The target was thioredoxin from Negativicoccus succinicivorans.

Target sequence: MANITEITTAQEFESEVKSEKGAVLVDFWASWCGPCKMITPVVDKLAEEYAGKIKVVKVNVDEGGDLAGQMDVMGVPSLIFFQNGEEVKRIVGNRPDELKAAFAEYAK

Starting minibinder sequence: GKEEILRRYEDLKREFMEASKELRRKGKDRVVNELIRYFWKIQRLLEEEDYDEEEVYEIFDEIEEIMEENLNQ

Co-folded model of the target and the binder:
């Protein structure tokens, strides 16, 4: 996937998300999650559209469960925006219009 | 029934959100992470058309037991 980094560990989260000065979307998902499958094409298109403005990171909760737990991700999909290493918005569930609006907002 | 399961699931999520704050204040992050994995298991089961309702009730009971044990310590 263009402009999408997959991570599983807290160390990767620190280097790929917390240390990033710009905007980062972290997409917590699972292969068994129906709503995740519905939002994935939207995330992928937005990641390409906003390449260079918003970094997109994905965490499969079955592989990065400790990280997802650390972030209090109780359900998937959970789409969490960070700016300068701080969480600024969290979208839970298949909410494509809200996701598109958030991308536009944090790309500024 | 399924209506009761969905109602209890929503109630339990709300209860957990409050409990998790207290559990983390007590240094019980591992307990919070364990509970979150149970919530994922419930979500996974509820995505199935013919999920085992008894299995879901058992997980609800386990979540409640873990929270009660760890909030009283």
């Amino acid at each position: 996937m263009a402009n999408i980094t997959e991570i599983t560990t807290a160390q990767e989260f620190e280097s790929e998300v917390k240390s990033e000065k710009g905007a980062v979307l972290v997409d917590f998902w699972a292969s068994w999650c129906g709503p995740c499958k519905m939002i994935t094409p939207v995330v992928d298109k937005l990641a390409e559209e906003y390449a260079g403005k918003i970094k997109v990171v994905k965490v499969n909760v079955d592989e990065g469960g400790d990280l997802a737990g650390q972030m209090d991700v109780m359900g998937v999909p959970s789409l969490i925006f960070f700016q300068n290493g701080e969480e600024v918005k969290r979208i839970v569930g298949n909410r494509p219009d809200e996701l598109k609006a958030a991308f536009a907002e944090y790309a500024k | 029934g399924k209506e009761e399961i969905l109602r209890r699931y929503e109630d339990l999520k709300r209860e957990f959100m409050e409990a998790s704050k207290e559990l983390r204040r007590k240094g019980k992050d591992r307990v919070v992470n364990e509970l979150i994995r149970y919530f994922w298991k419930i979500q996974r089961l509820l995505e199935e058309e013919d999920y085992d309702e008894e299995e879901v009730y058992e997980i609800f009971d386990e979540i409640e037991e873990i929270m009660e044990e760890n909030l009283n310590q």

All structures here were modeled, so every effect on binding is a prediction rather than a measurement.

## Variant 1

Replacing binder Gln43 with Asn and Glu47 with Phe was predicted to diminish binding greatly. In the starting design, Gln43, on the second helix, lay against target Trp32 and hydrogen-bonded to the backbone of target Val76, while Glu47 only grazed target Trp32, Gly34 and Pro35. The variant could not be placed reliably on the target. The shorter Asn may have fallen short of that backbone, though the bulky Phe could also have interfered.

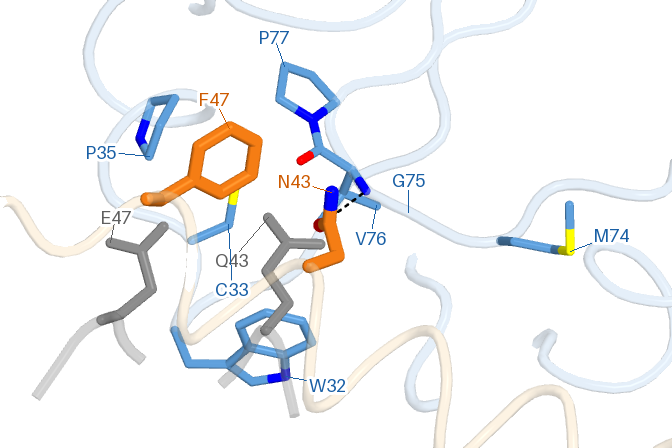
Gln43 to Asn and Glu47 to Phe near target Trp32, Pro35 and Val76, with old side chains gray, new ones orange and target residues blue. In every panel, a dashed line is a polar contact in that particular model; the text counts only contacts that most of the models share.

## Variant 2

Binder Gln43 to Glu, made alone, ranked far worse than the starting design and left the binding mode uncertain. Glu has nearly the shape of Gln, but carries a negative charge and lacks the amide hydrogen-bond donor. This suggested that the site beside target Val76 depended on chemistry as well as length.

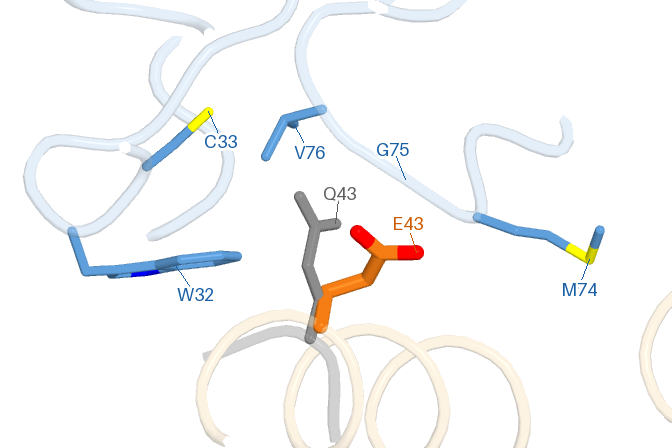
Gln43 to Glu beside target Trp32 and Val76.

## Variant 3

With binder Asn33 to Ser and Arg37 to His, predicted affinity decreased. Asn33 had rested on target Gly69, while Arg37 had met target Gly65 and formed a salt bridge with Asp66. Neither new residue kept a stable contact, probably because both were too short to reach this target helix.

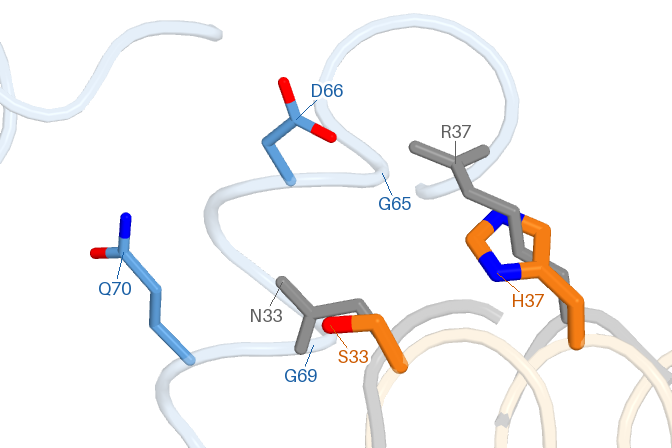
Asn33 to Ser and Arg37 to His near target Gly65, Asp66 and Gly69.

## Variant 4

The binder carrying Gln43 to Arg and Glu47 to Gln underperformed the starting design in silico by a wide margin. No dependable complex emerged. A long, charged Arg may have fitted poorly where Gln43 had met target Trp32 and Val76, but this variant did not separate the two replacements.

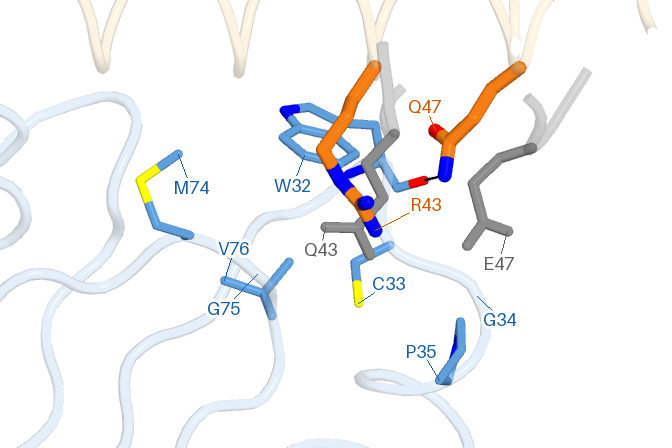
Gln43 to Arg and Glu47 to Gln near target Trp32, Gly34 and Val76.

## Variant 5

Binder Arg37 to Lys, Arg44 to Lys and Asp50 to Gly together left predicted affinity about unchanged. Lys37 preserved the salt bridge to target Asp66 without the Gly65 contact, and Lys44 leaned on target Trp32 as Arg had. Binder position 50, in a loop, had no lasting target contact in either form. The starting design remained the best design so far.

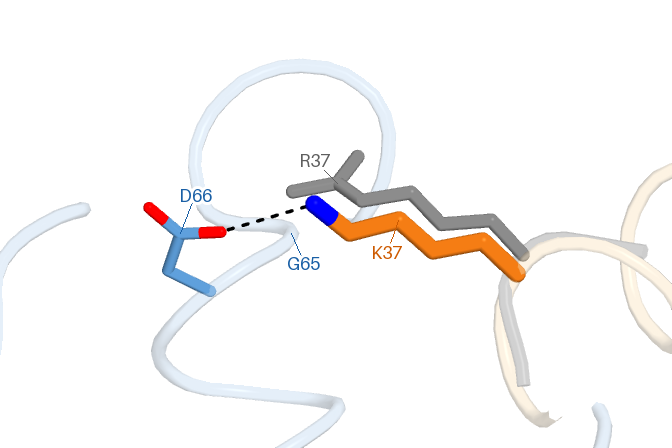
Arg37 to Lys beside target Gly65 and Asp66.

## Variant 6

Leu23 to Ile, on the binder's first helix, ranked about level with the starting design. Neither side chain engaged the target consistently. Elsewhere, binder Glu47 gained contact with target Cys33 to no evident benefit, and the replacement was not kept.

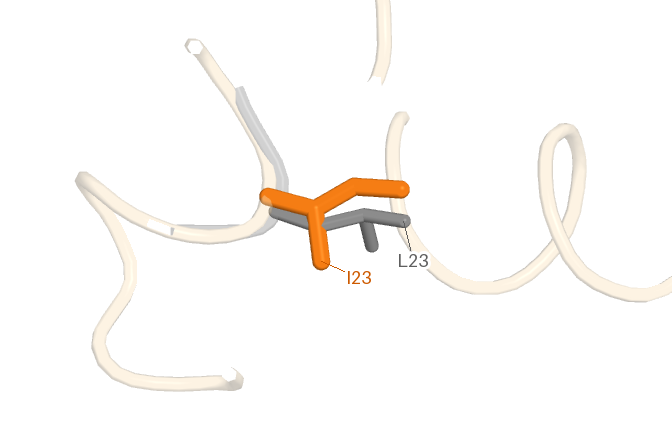
Leu23 to Ile, with no target residue near enough to show.

## Variant 7

Binder Met17 to Lys with Arg44 to Lys was predicted to boost binding, and this became the best design so far. Met17 had touched target Met74, whereas Lys17 had no regular partner in this model, and Lys44 maintained the contact with target Trp32. These contacts did not explain the gain, and neither replacement could be credited alone.

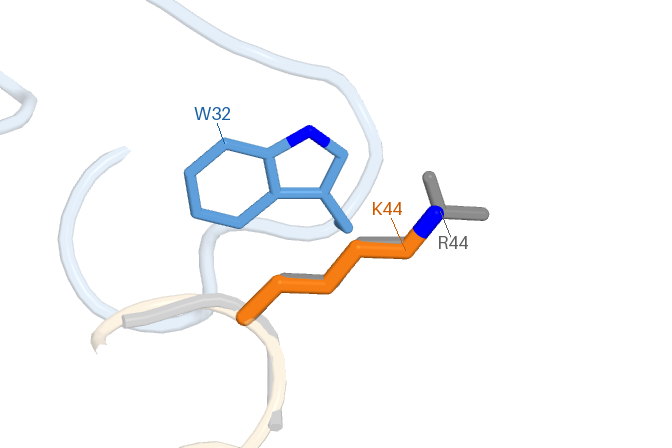
Arg44 to Lys beside target Trp32.

## Variant 8

Predicted affinity decreased sharply from the best design so far with binder Ile36 to His, Trp40 to His and Gln43 to Tyr. Ile36 had sat against target Gly69, Asp72 and Met74. Trp40 had spanned target Trp32, Val61, Gly65 and Ala68 and hydrogen-bonded to the Val73 backbone. The variant had no trustworthy placement. Polar histidines probably covered this largely nonpolar surface poorly, and Tyr removed the amide that had bonded to target Val76.

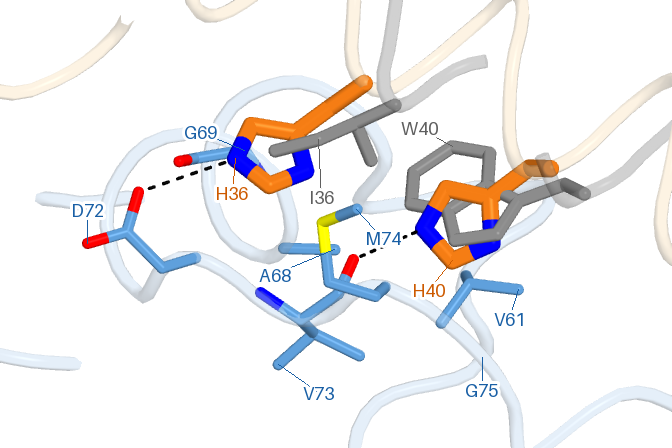
Trp40 to His and Ile36 to His near target Val61, Ala68, Val73 and Met74.

## Variant 9

Binder Asp29 to Glu, Asn33 to Ile and Leu35 to Ile outperformed the best design so far in silico, and all three were carried forward. Glu29 brushed target Gln70, where Asp had made no regular contact, and position 35 remained without a target partner. Ile33 lay on target Gly69 as Asn had. A nonpolar side chain may better cover the surface that glycine leaves open on a helix, though its effect was not isolated.

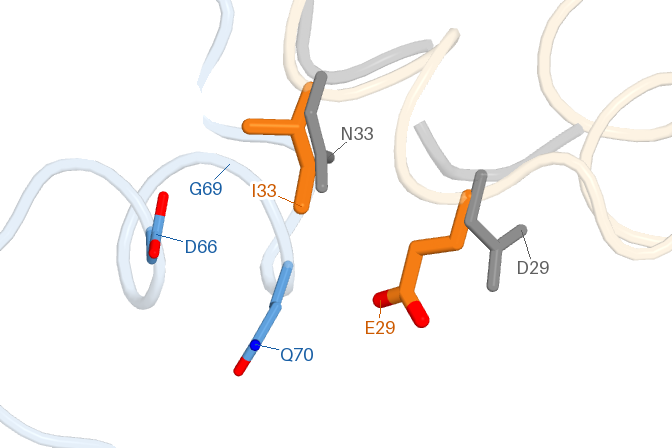
Asn33 to Ile and Asp29 to Glu near target Asp66, Gly69 and Gln70.

## Variant 10

The combination of binder Arg30 to Asp, Lys44 to Arg and Glu47 to Met was expected to reduce affinity. In the best design so far, Arg30 formed a salt bridge with target Asp66, and Glu47 hydrogen-bonded to the backbone of target Gly34. Both bonds disappeared, as did the contacts of binder Lys13 and Phe39 with target Met74. Arg44 stayed on target Trp32, and Met47 settled against target Trp32, Cys33 and Pro35, apparently without offsetting the losses.

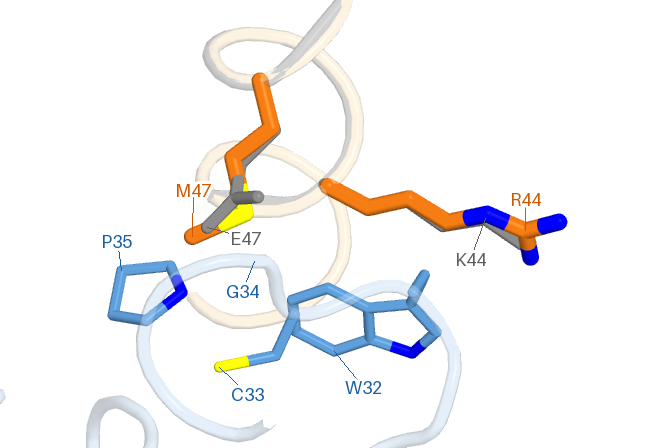
Glu47 to Met and Lys44 to Arg near target Trp32, Cys33, Gly34 and Pro35.

## Variant 11

Binder Arg30 to Lys, Ile36 to Val and Lys44 to Glu ranked far worse. Lys30 did not keep the salt bridge to target Asp66, and the smaller Val36 retained target Gly69 and Met74 but lost Asp72. Glu44 still touched target Trp32, though a negative charge generally suits an aromatic face less than a positive one. Any of these could have contributed.

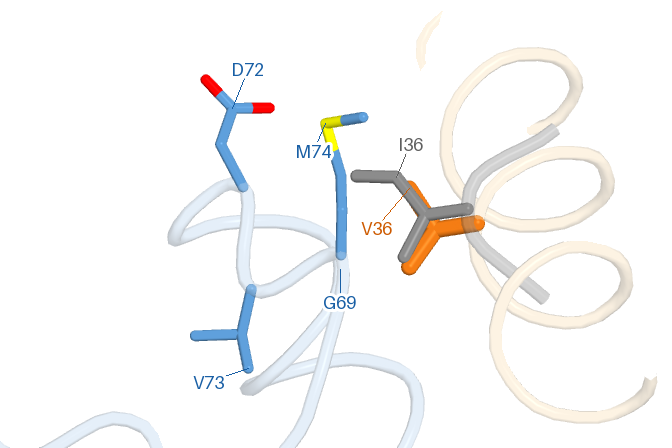
Ile36 to Val near target Gly69, Asp72 and Met74.

## Variant 12

On its own, binder Gln43 to Arg was predicted to diminish binding severely. The contacts of Gln with target Trp32 and the Val76 backbone gave way to an unresolved binding mode. Arg can donate hydrogen bonds, so a donor alone seemed insufficient, and size or neutrality probably mattered too.

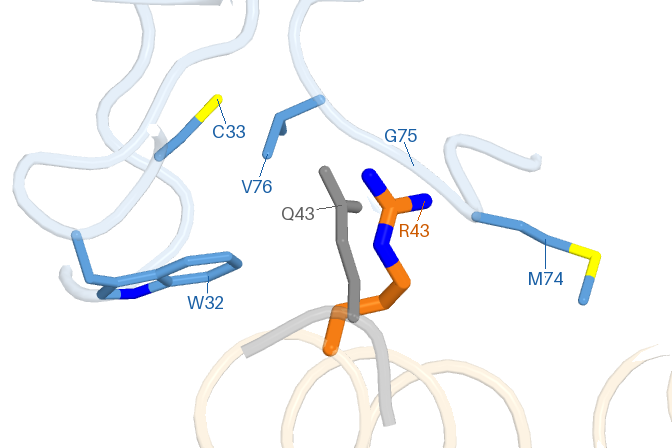
Gln43 to Arg beside target Trp32 and Val76.

## Variant 13

A large decrease in predicted affinity followed binder Arg24 to Tyr and Lys44 to Arg. From the first helix, Arg24 had formed a salt bridge with target Asp72 and a hydrogen bond to the Gly69 backbone. Tyr24 offered only a hydrogen bond to Asp72. Arg44 remained against target Trp32, but binder Lys13 and Phe39 lost target Met74, as in the previous variant that restored Arg44. The missing charge pair was thus plausibly only part of the cause.

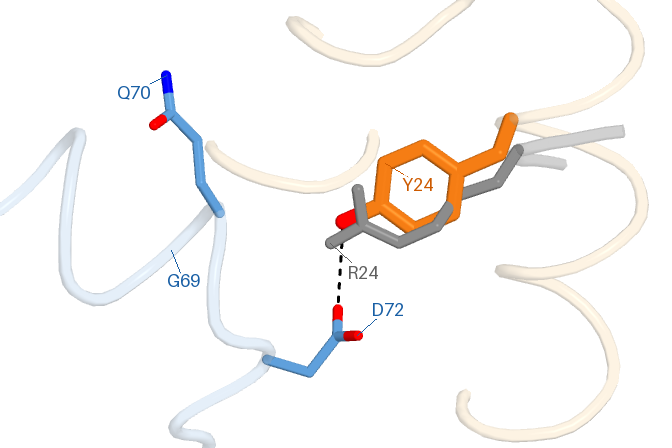
Arg24 to Tyr near target Gly69, Gln70 and Asp72.

## Variant 14

With Arg37 to Lys, Gln43 to Glu and Glu48 to Gln, the binder greatly underperformed in silico. Its position on the target was too uncertain to assign contacts. Lys37 had earlier been tolerated opposite target Asp66, and the binder's loop residue Glu48 had no stable target contact. Glu43, already damaging alone, was the likeliest cause.

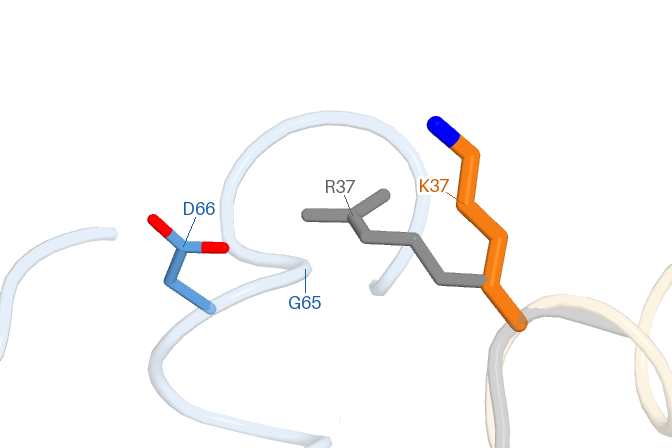
Arg37 to Lys near target Gly65 and Asp66, with the variant overlaid on the earlier design's pose.

## Variant 15

Binder Phe16 to Leu was expected to enhance affinity and was adopted into the best design so far. Leu touched target Met74 as Phe had, while binder Ser20, one helical turn away, gained a hydrogen bond to target Asp72. The smaller hydrophobic side chain may have let the first helix sit more snugly.

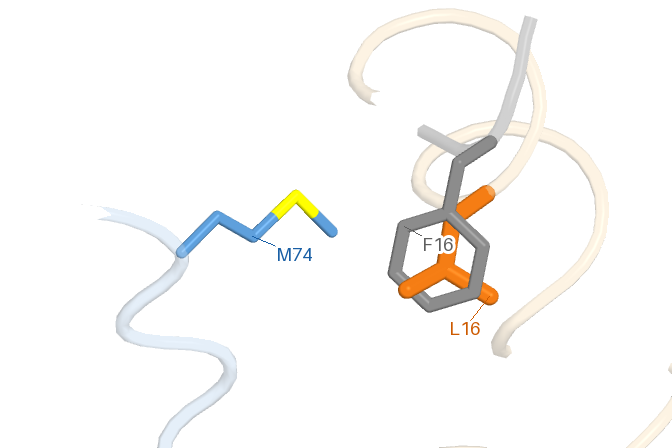
Phe16 to Leu beside target Met74.

## Variant 16

Pairing binder Ser20 to Ile with Lys44 to Ala gave a variant that ranked far worse. Ile20 traded the hydrogen bond to target Asp72 for contact with Met74, which binder Lys13 lost. Ala44 still reached target Trp32, but with less surface and no charge to offer. Either crowding near Met74 or the loss of polar groups could have been responsible.

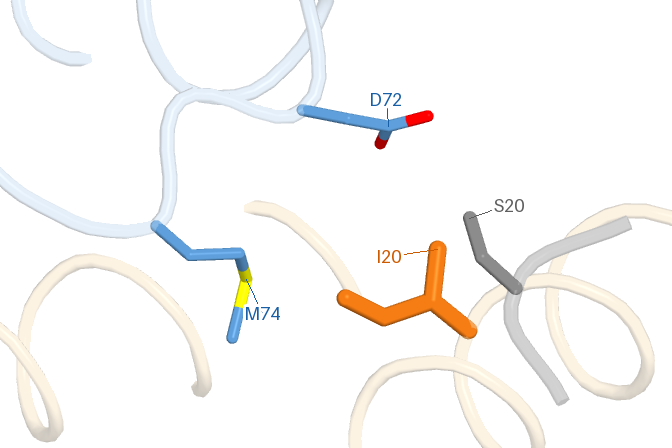
Ser20 to Ile near target Asp72 and Met74.

## The resulting design

Variant 15 was the best overall and ranked far better than the starting binder. It carried Phe16 to Leu, Met17 to Lys, Asp29 to Glu, Asn33 to Ile, Leu35 to Ile and Arg44 to Lys, and its interface was modeled with confidence.

Final sequence: GKEEILRRYEDLKRELKEASKELRRKGKERVVIEIIRYFWKIQKLLEEEDYDEEEVYEIFDEIEEIMEENLNQ

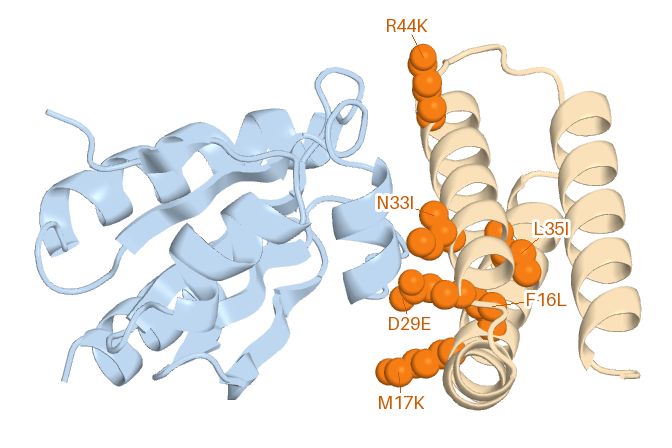
The whole final complex, with the target pale blue, the binder pale orange and side chains that differ from the start as orange spheres.

## What the predictions favored

On the binder's second helix, the predictions most clearly favored the neutral amide of Gln43, against target Trp32 and the Val76 backbone. The large nonpolar Ile36 and Trp40 covered the adjoining surface, with Trp40 also bonding to the backbone of target Val73. Ile33 on target Gly69, a positive residue at 37 facing target Asp66, Lys44 on target Trp32 and Glu47 at the backbone of target Gly34 completed this face. Apart from Gln43, these positions were varied only in combination.

On the first helix, the predictions preferred Leu to Phe at 16, beside target Met74, which binder Lys13, Lys17 and the second helix's Phe39 also touched in the final model. The small, polar Ser20 and the positive Arg24 complemented target Asp72.

The replacements most clearly to avoid were Glu and Arg at binder position 43. Variants that shrank Ile36, put histidines at 36 and 40, or gave up bonds to target Asp66 or Asp72 also ranked worse, even when they gained nonpolar contacts.